Student: How does a nanobody grip a site made largely of small polar side chains and exposed backbone, with only scattered hydrophobic groups? The target is large ribosomal subunit protein uL11 from Aeropyrum.

Target: MVKGSQVKPSTTELLLKAVSAKAPSGDPIHQKIGDLPFEKIVEIAIEKKPDLLAKTLKAAVKTILGSARSIGVTVDGKDPKEVTRQVDEGVYDAVLAKYEEKWEEAEG

Starting nanobody: QVQLVESGGGLVRTGGSLRLSCAASGSISSDLFLKWYRQAPGLQREWIATIFQGYPPVYASSVEGRFTGSRENEETVYLYLNNLEPEDTAVYYCEVFDAATQESYWGQGTQVTVSS

In silico complex, binder last:
């Protein structure tokens, strides 16, 4: 596949657009700026695949969850740290399975 | 692993100014968020500023209007300290969060001392 020459949005830009926020939280522990469904995190991970070091969808999703945590975005109403733990425990495996083919086809 | 080095601290009179810098090394993505904290002796570490790429910095109310952060490049961030008061005396730290590992990395700090 041929990569485009246009600069892609950063992970932060994608997360902010998804929650309709104009800026990240400077103090994400105490100041949340929005909430996203888990599937949106998966979609962002796939879009960012070329820019991520992750080799699996699960690892990529955990990286996006880390970014969400750092800017004050919650996921499924929970802190992204807890969602990361749930990903490791297999709670989201059925959801991830729906995106595995799209992940494999993505450039990166 | 990110390694961070703060510099630019020193002794300054009340009303004076300093420029702190934070230099990052190692493997860092362009999405690096850098935060400034300070810690006076015997007190807890206090968040004072967050420097984003592509967004205006955010400041704690205690320093807003006096401190200004800016990003020089992907590896270096500055914090300009203006109208310093004795209460600003502290060790100033920068911190970086690595989204992939979900770990924070801290520098060793730079001392700022404001005399009357």
């Amino acid at each position: 596949m041929v990569k485009g020459s246009q600069v892609k949005p950063s992970t932060t830009e994608l997360l902010l657009k998804a929650v309709s926020a104009k800026a990240p939280s400077g103090d994400p522990i105490h100041q949340k700026i929005g909430d996203l469904p888990f599937e949106k995190i998966v979609e962002i991970a796939i879009e960012k695949k070329p820019d991520l070091l992750a080799k699996t969808l699960k690892a990529a999703v955990k990286t996006i969850l880390g970014s969400a945590r750092s800017i004050g975005v919650t996921v499924d109403g929970k802190d992204p740290k807890e969602v990361t733990r749930q990903v490791d425990e297999g709670v989201y495996d059925a959801v991830l399975a729906k995106y595995e083919e799209k992940w494999e086809e993505a450039e990166g | 692993q990110v390694q961070l080095v703060e510099s630019g601290g020193g002794l300054v009179r009340t009303g004076g100014s300093l420029r702190l810098s934070c230099a990052a090394s190692g493997s860092i993505s362009s999405d690096l968020f850098l935060k400034w904290y300070r810690q006076a002796p015997g007190l807890q570490r206090e968040w004072i500023a967050t420097i984003f790429q592509g967004y205006p910095p955010v400041y704690a109310s205690s320093v807003e209007g006096r401190f200004t952060g800016s990003r020089e490049n992907e590896e270096t961030v500055y914090l300009y300290l203006n109208n310093l008061e004795p209460e600003d005396t502290a060790v100033y730290y920068c911190e970086v969060f690595d989204a992939a590992t979900q770990e924070s990395y801290w520098g060793q700090g730079t001392q700022v001392t404001v005399s009357s």

Tutor: It has to combine close packing with well-placed hydrogen bonds, across several helices and the target's Pro24 to Pro28 loop. All structures and outcomes here are computed, not measured. Numbering runs sequentially along each chain, not by an antibody scheme.

Student: Each mutant is made from and compared with the best design so far, the reference. Would you keep the binder replacement Ala100Pro or drop it?

Tutor: Drop it; predicted binding suffers. Ala100, in the binder's CDR3, grazes target Thr63, while the mutant has no reliable pose. Proline may restrict the loop unfavorably.

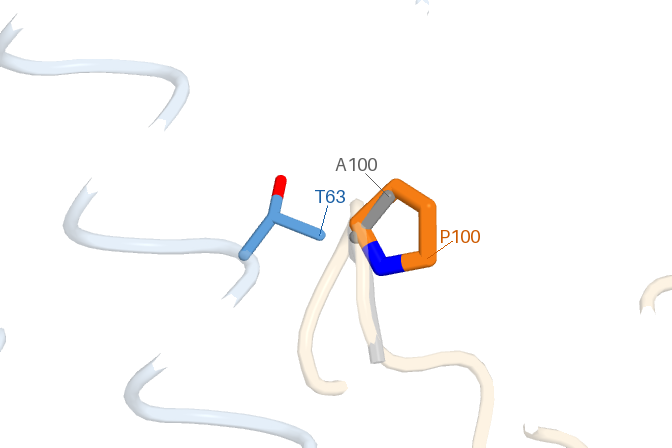
Ala100Pro beside target Thr63, with the old side chain gray, the new one orange and the target blue. The close-ups each come from a single predicted structure, whose polar contacts are dashed; the discussion ignores those that don't recur across predictions.

Student: Is the Ala99Asn mutant predicted to be the better binder?

Tutor: No, predicted far worse. This CDR3 alanine rests against target Gly66 and Ser67, and with asparagine the placement becomes uncertain. An amide probably needs more room than that close approach allows.

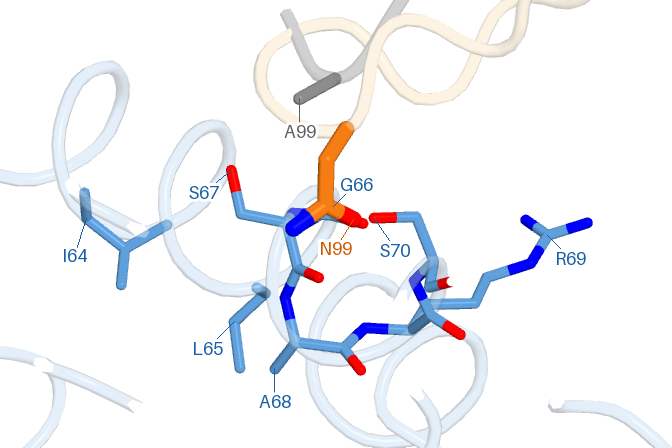
Ala99Asn laid onto the earlier pose, along target Ile64 to Ser70.

Student: Tell me whether Thr50Gln affects binding.

Tutor: It seems to: predicted binding weakens. Thr50 in CDR2 touches target Gly26 and hydrogen-bonds to its backbone. The mutant lacks a convincing pose, perhaps because glutamine overshoots that bond.

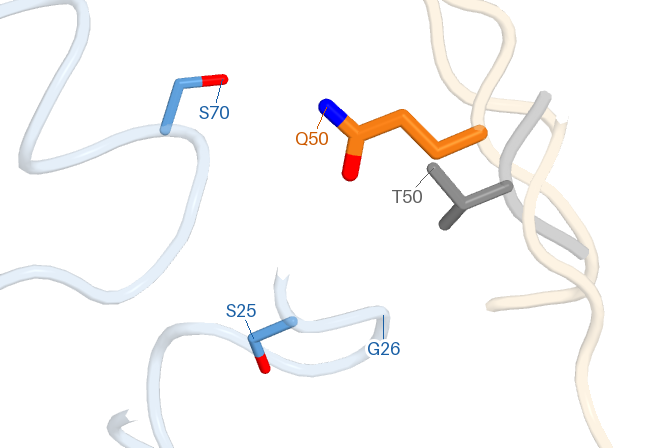
Thr50Gln near target Ser25, Gly26 and Ser70.

Student: Would you expect Ser30Asp to destabilise the complex?

Tutor: No, the modelled complex is likely stabilised, and this becomes the reference. Ser30 in CDR1 has no consistent partner; aspartate brushes target Ser10, while binder Phe97 loses target Ser70. A carboxylate may suit the nearby hydroxyls, though so light a contact explains little.

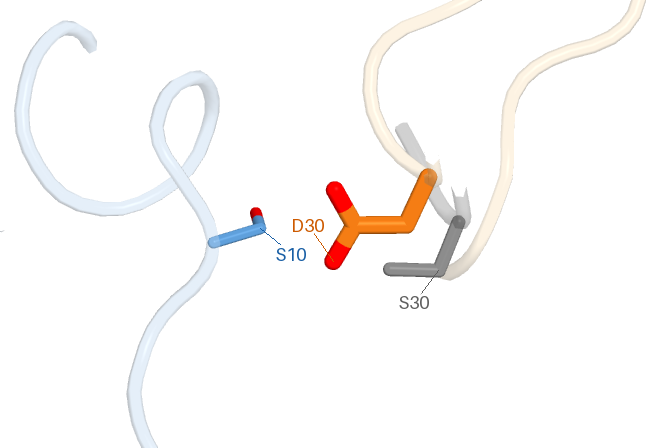
Ser30Asp beside target Ser10.

Student: Does Ala99Gln improve or worsen binding?

Tutor: It worsens predicted binding greatly. Alanine's fit against target Gly66 gives way to an uncertain pose, again suggesting too little space.

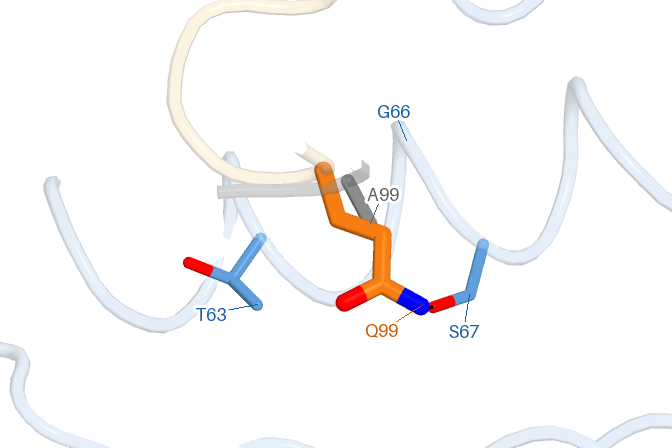
Ala99Gln near target Thr63, Gly66 and Ser67.

Student: Would you keep Lys35Phe or drop it?

Tutor: Drop it; modelled binding suffers badly. Lys35 in CDR1 only skims target Gly26 and Pro28, yet the mutant cannot be placed reliably. Lysine's charge or flexibility may matter more than its contacts suggest.

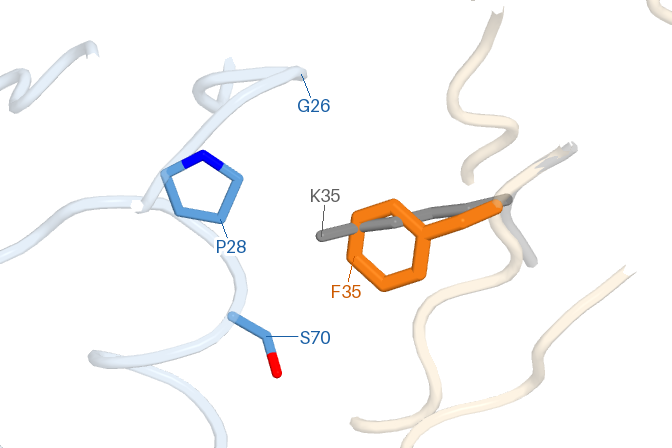
Lys35Phe laid onto the earlier pose, near target Gly26, Pro28 and Ser70.

Student: Is the Asp30Phe mutant predicted to bind better?

Tutor: No, predicted worse. Aspartate's light touch on target Ser10 disappears, and the ring finds no lasting partner, although binder Phe97 regains target Ser70. This polar edge seems to offer a hydrophobic group little.

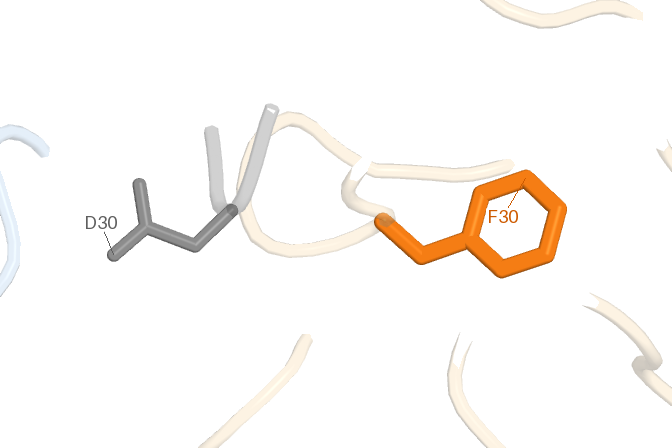
Asp30Phe, with the old binder laid onto the new pose and no target residue near enough to draw.

Student: Tell me whether Phe52Ser affects binding.

Tutor: It seems to: predicted binding weakens sharply. The CDR2 ring lies against target Pro24, and serine leaves no dependable pose. Aromatic faces pair well with proline, and a small hydroxyl probably cannot replace that surface.

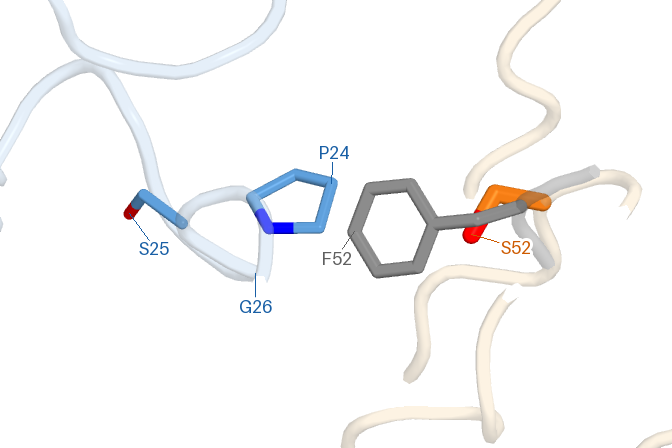
Phe52Ser near target Pro24, Ser25 and Gly26.

Student: Would you expect Ala100Ile to destabilise the complex?

Tutor: Yes, the modelled complex is likely destabilised. Alanine just reaches target Thr63, whereas isoleucine leaves the binder's position in doubt. Like proline, it may be too bulky or constraining for this part of CDR3.

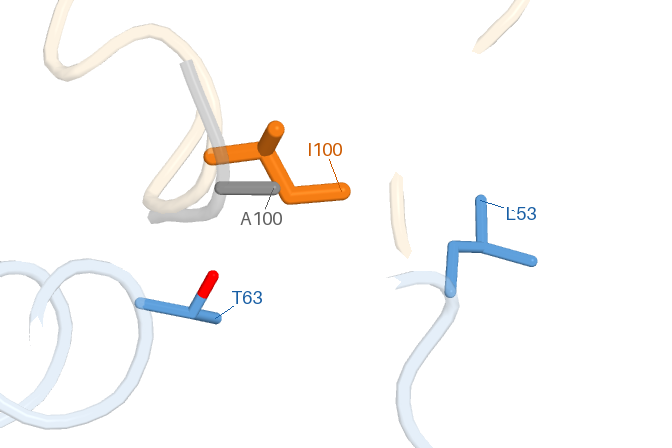
Ala100Ile near target Leu53 and Thr63.

Student: Can you tell me whether Lys35His improves or worsens binding?

Tutor: It worsens predicted binding greatly. Lysine's faint contacts with target Gly26 and Pro28 again give way to an unreliable pose. Histidine is polar but mostly uncharged, so both rings may lack the charge or flexibility needed here.

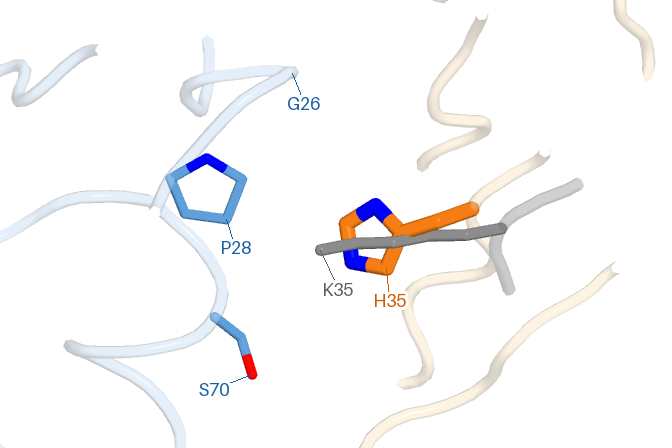
Lys35His near target Gly26, Pro28 and Ser70.

Student: Would you keep Asp31Glu or drop it?

Tutor: Keep it; predicted binding improves, and it joins Ser30Asp in the reference. Asp31 in CDR1 hydrogen-bonds to target Ser67. Glutamate retains that bond, adds others to target Ser10 and Thr12, including the Thr12 backbone, and nestles against target Thr11 and Thr12. The extra methylene probably carries the same charge farther in among these hydrogen-bond donors. Binder Asp30 also gains contact with target Leu52, and binder Phe52 with target Gly26.

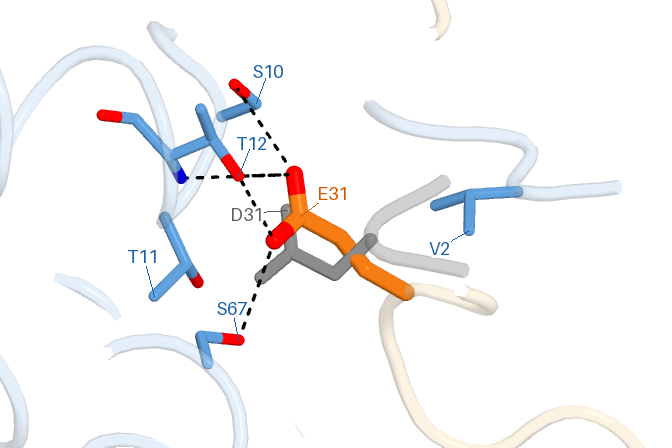
Asp31Glu among target Val2, Ser10, Thr11, Thr12 and Ser67.

Student: Is the Leu32Met mutant predicted to be the better binder?

Tutor: Yes, predicted far better, so it becomes the reference. Neither side chain at this CDR1 position touches the target consistently, but the neighbors change partners. Binder Glu31 trades its hydrogen bond with target Ser10 for one with Thr11, and settles against target Leu52 and Thr63. Binder Asp30 gives up a bond to target Thr11 and its contact with Leu52. Flexible, unbranched methionine may let the loop seat differently, though no direct contact explains the gain.

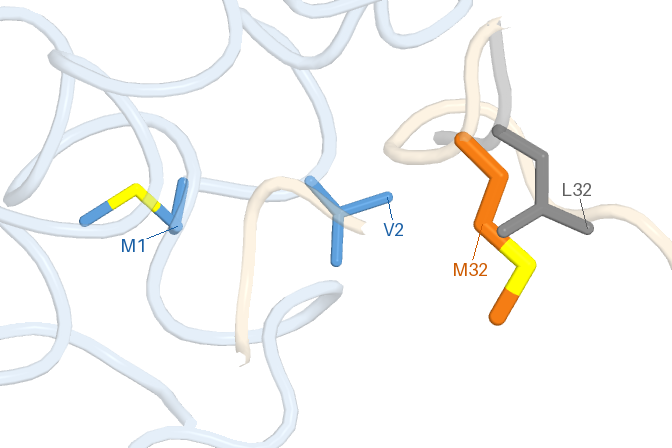
Leu32Met near target Met1 and Val2.

Student: Tell me whether Tyr55Phe affects binding.

Tutor: It doesn't appear to in the predictions, and the reference stays. Both CDR2 rings lie against target Thr12, Leu16 and Pro24, with phenylalanine adding Glu13. Binder Asp30 gains hydrogen bonds to target Thr11 and a salt bridge with target Lys48, without net benefit. Tyrosine's hydroxyl seems dispensable.

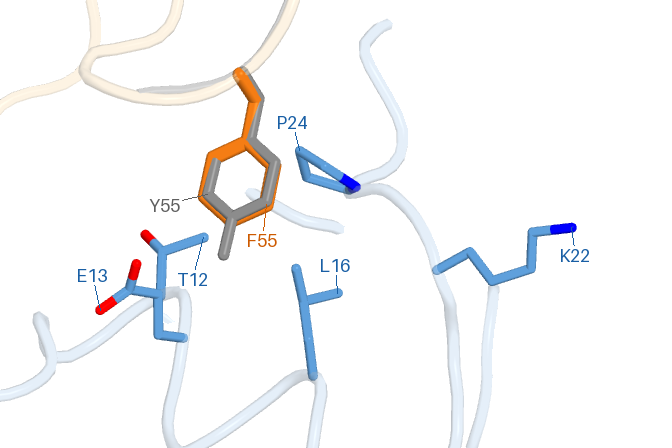
Tyr55Phe near target Thr12, Glu13, Leu16, Lys22 and Pro24.

Student: Would you expect Ala100Ile to destabilise the complex in the current reference?

Tutor: Yes, the modelled complex is likely destabilised. This time isoleucine grazes target Thr63 just as alanine does, so the contacts don't explain the loss.

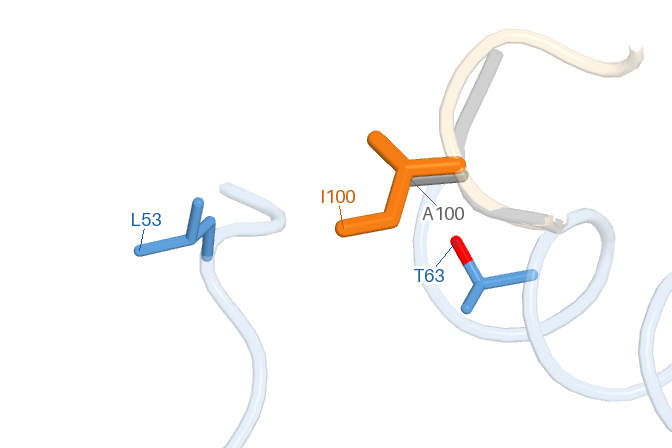
Ala100Ile beside target Leu53 and Thr63.

Student: Does Ala99Val improve or worsen binding?

Tutor: It worsens predicted binding greatly. Alanine fits against target Thr63 and Gly66, while valine meets Gly66 and Ser67. Binder Glu31 loses target Leu52 and Thr63, and binder Thr50 loses its packing against target Gly26. New contacts from binder Phe97 to target Ser70, and from binder Gln102 to target Gly66 and Thr84, do not compensate. Even this modest extra bulk probably shifts how the nanobody sits.

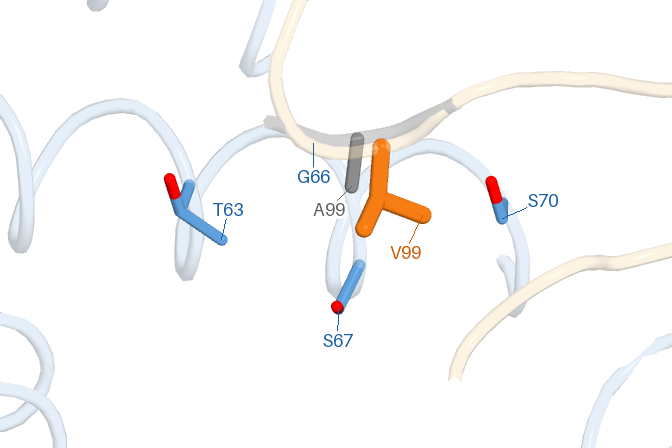
Ala99Val near target Thr63, Gly66, Ser67 and Ser70.

Student: Would you keep Tyr55Lys or drop it?

Tutor: Drop it; predicted binding suffers. Lysine retains target Pro24 but loses tyrosine's contacts with Thr12 and Leu16, although binder Ala99 gains target Ser67. A slender charged chain probably covers this largely nonpolar patch less well than either ring.

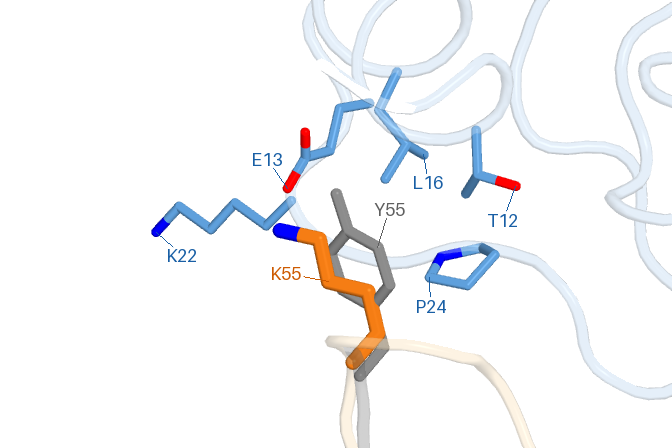
Tyr55Lys near target Thr12, Glu13, Leu16, Lys22 and Pro24.

Student: Which design is best overall?

Tutor: Ser30Asp+Asp31Glu+Leu32Met, which is predicted to bind far better than the start and has a confidently modelled interface.

Final nanobody: QVQLVESGGGLVRTGGSLRLSCAASGSISDEMFLKWYRQAPGLQREWIATIFQGYPPVYASSVEGRFTGSRENEETVYLYLNNLEPEDTAVYYCEVFDAATQESYWGQGTQVTVSS

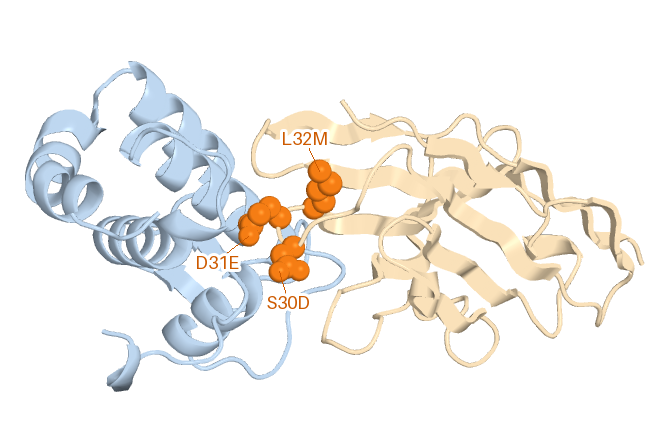
The final complex, with the target pale blue, the binder pale orange and Ser30Asp+Asp31Glu+Leu32Met as orange spheres.

Student: What does this target want from a binder?

Tutor: In CDR1, the predictions favor acidic groups facing the target's serines and threonines: aspartate at binder position 30 and the longer glutamate at 31, with Met32 apparently helping indirectly. In CDR2 they favor aromatic rings at 52 and 55 around target Pro24, and the short Thr50 bonding to the backbone of target Gly26. In CDR3 they favor alanine at 100 and especially at 99, where the binder closely approaches target Gly66. Binder Phe33, Trp47, Val58, Phe97 and Gln102 also carry the interface, but no replacement tests them.

The predictions argue against larger side chains at binder positions 50, 99 and 100, phenylalanine at 30, giving up either CDR2 ring, and exchanging Lys35 for a ring, however slight its contacts look.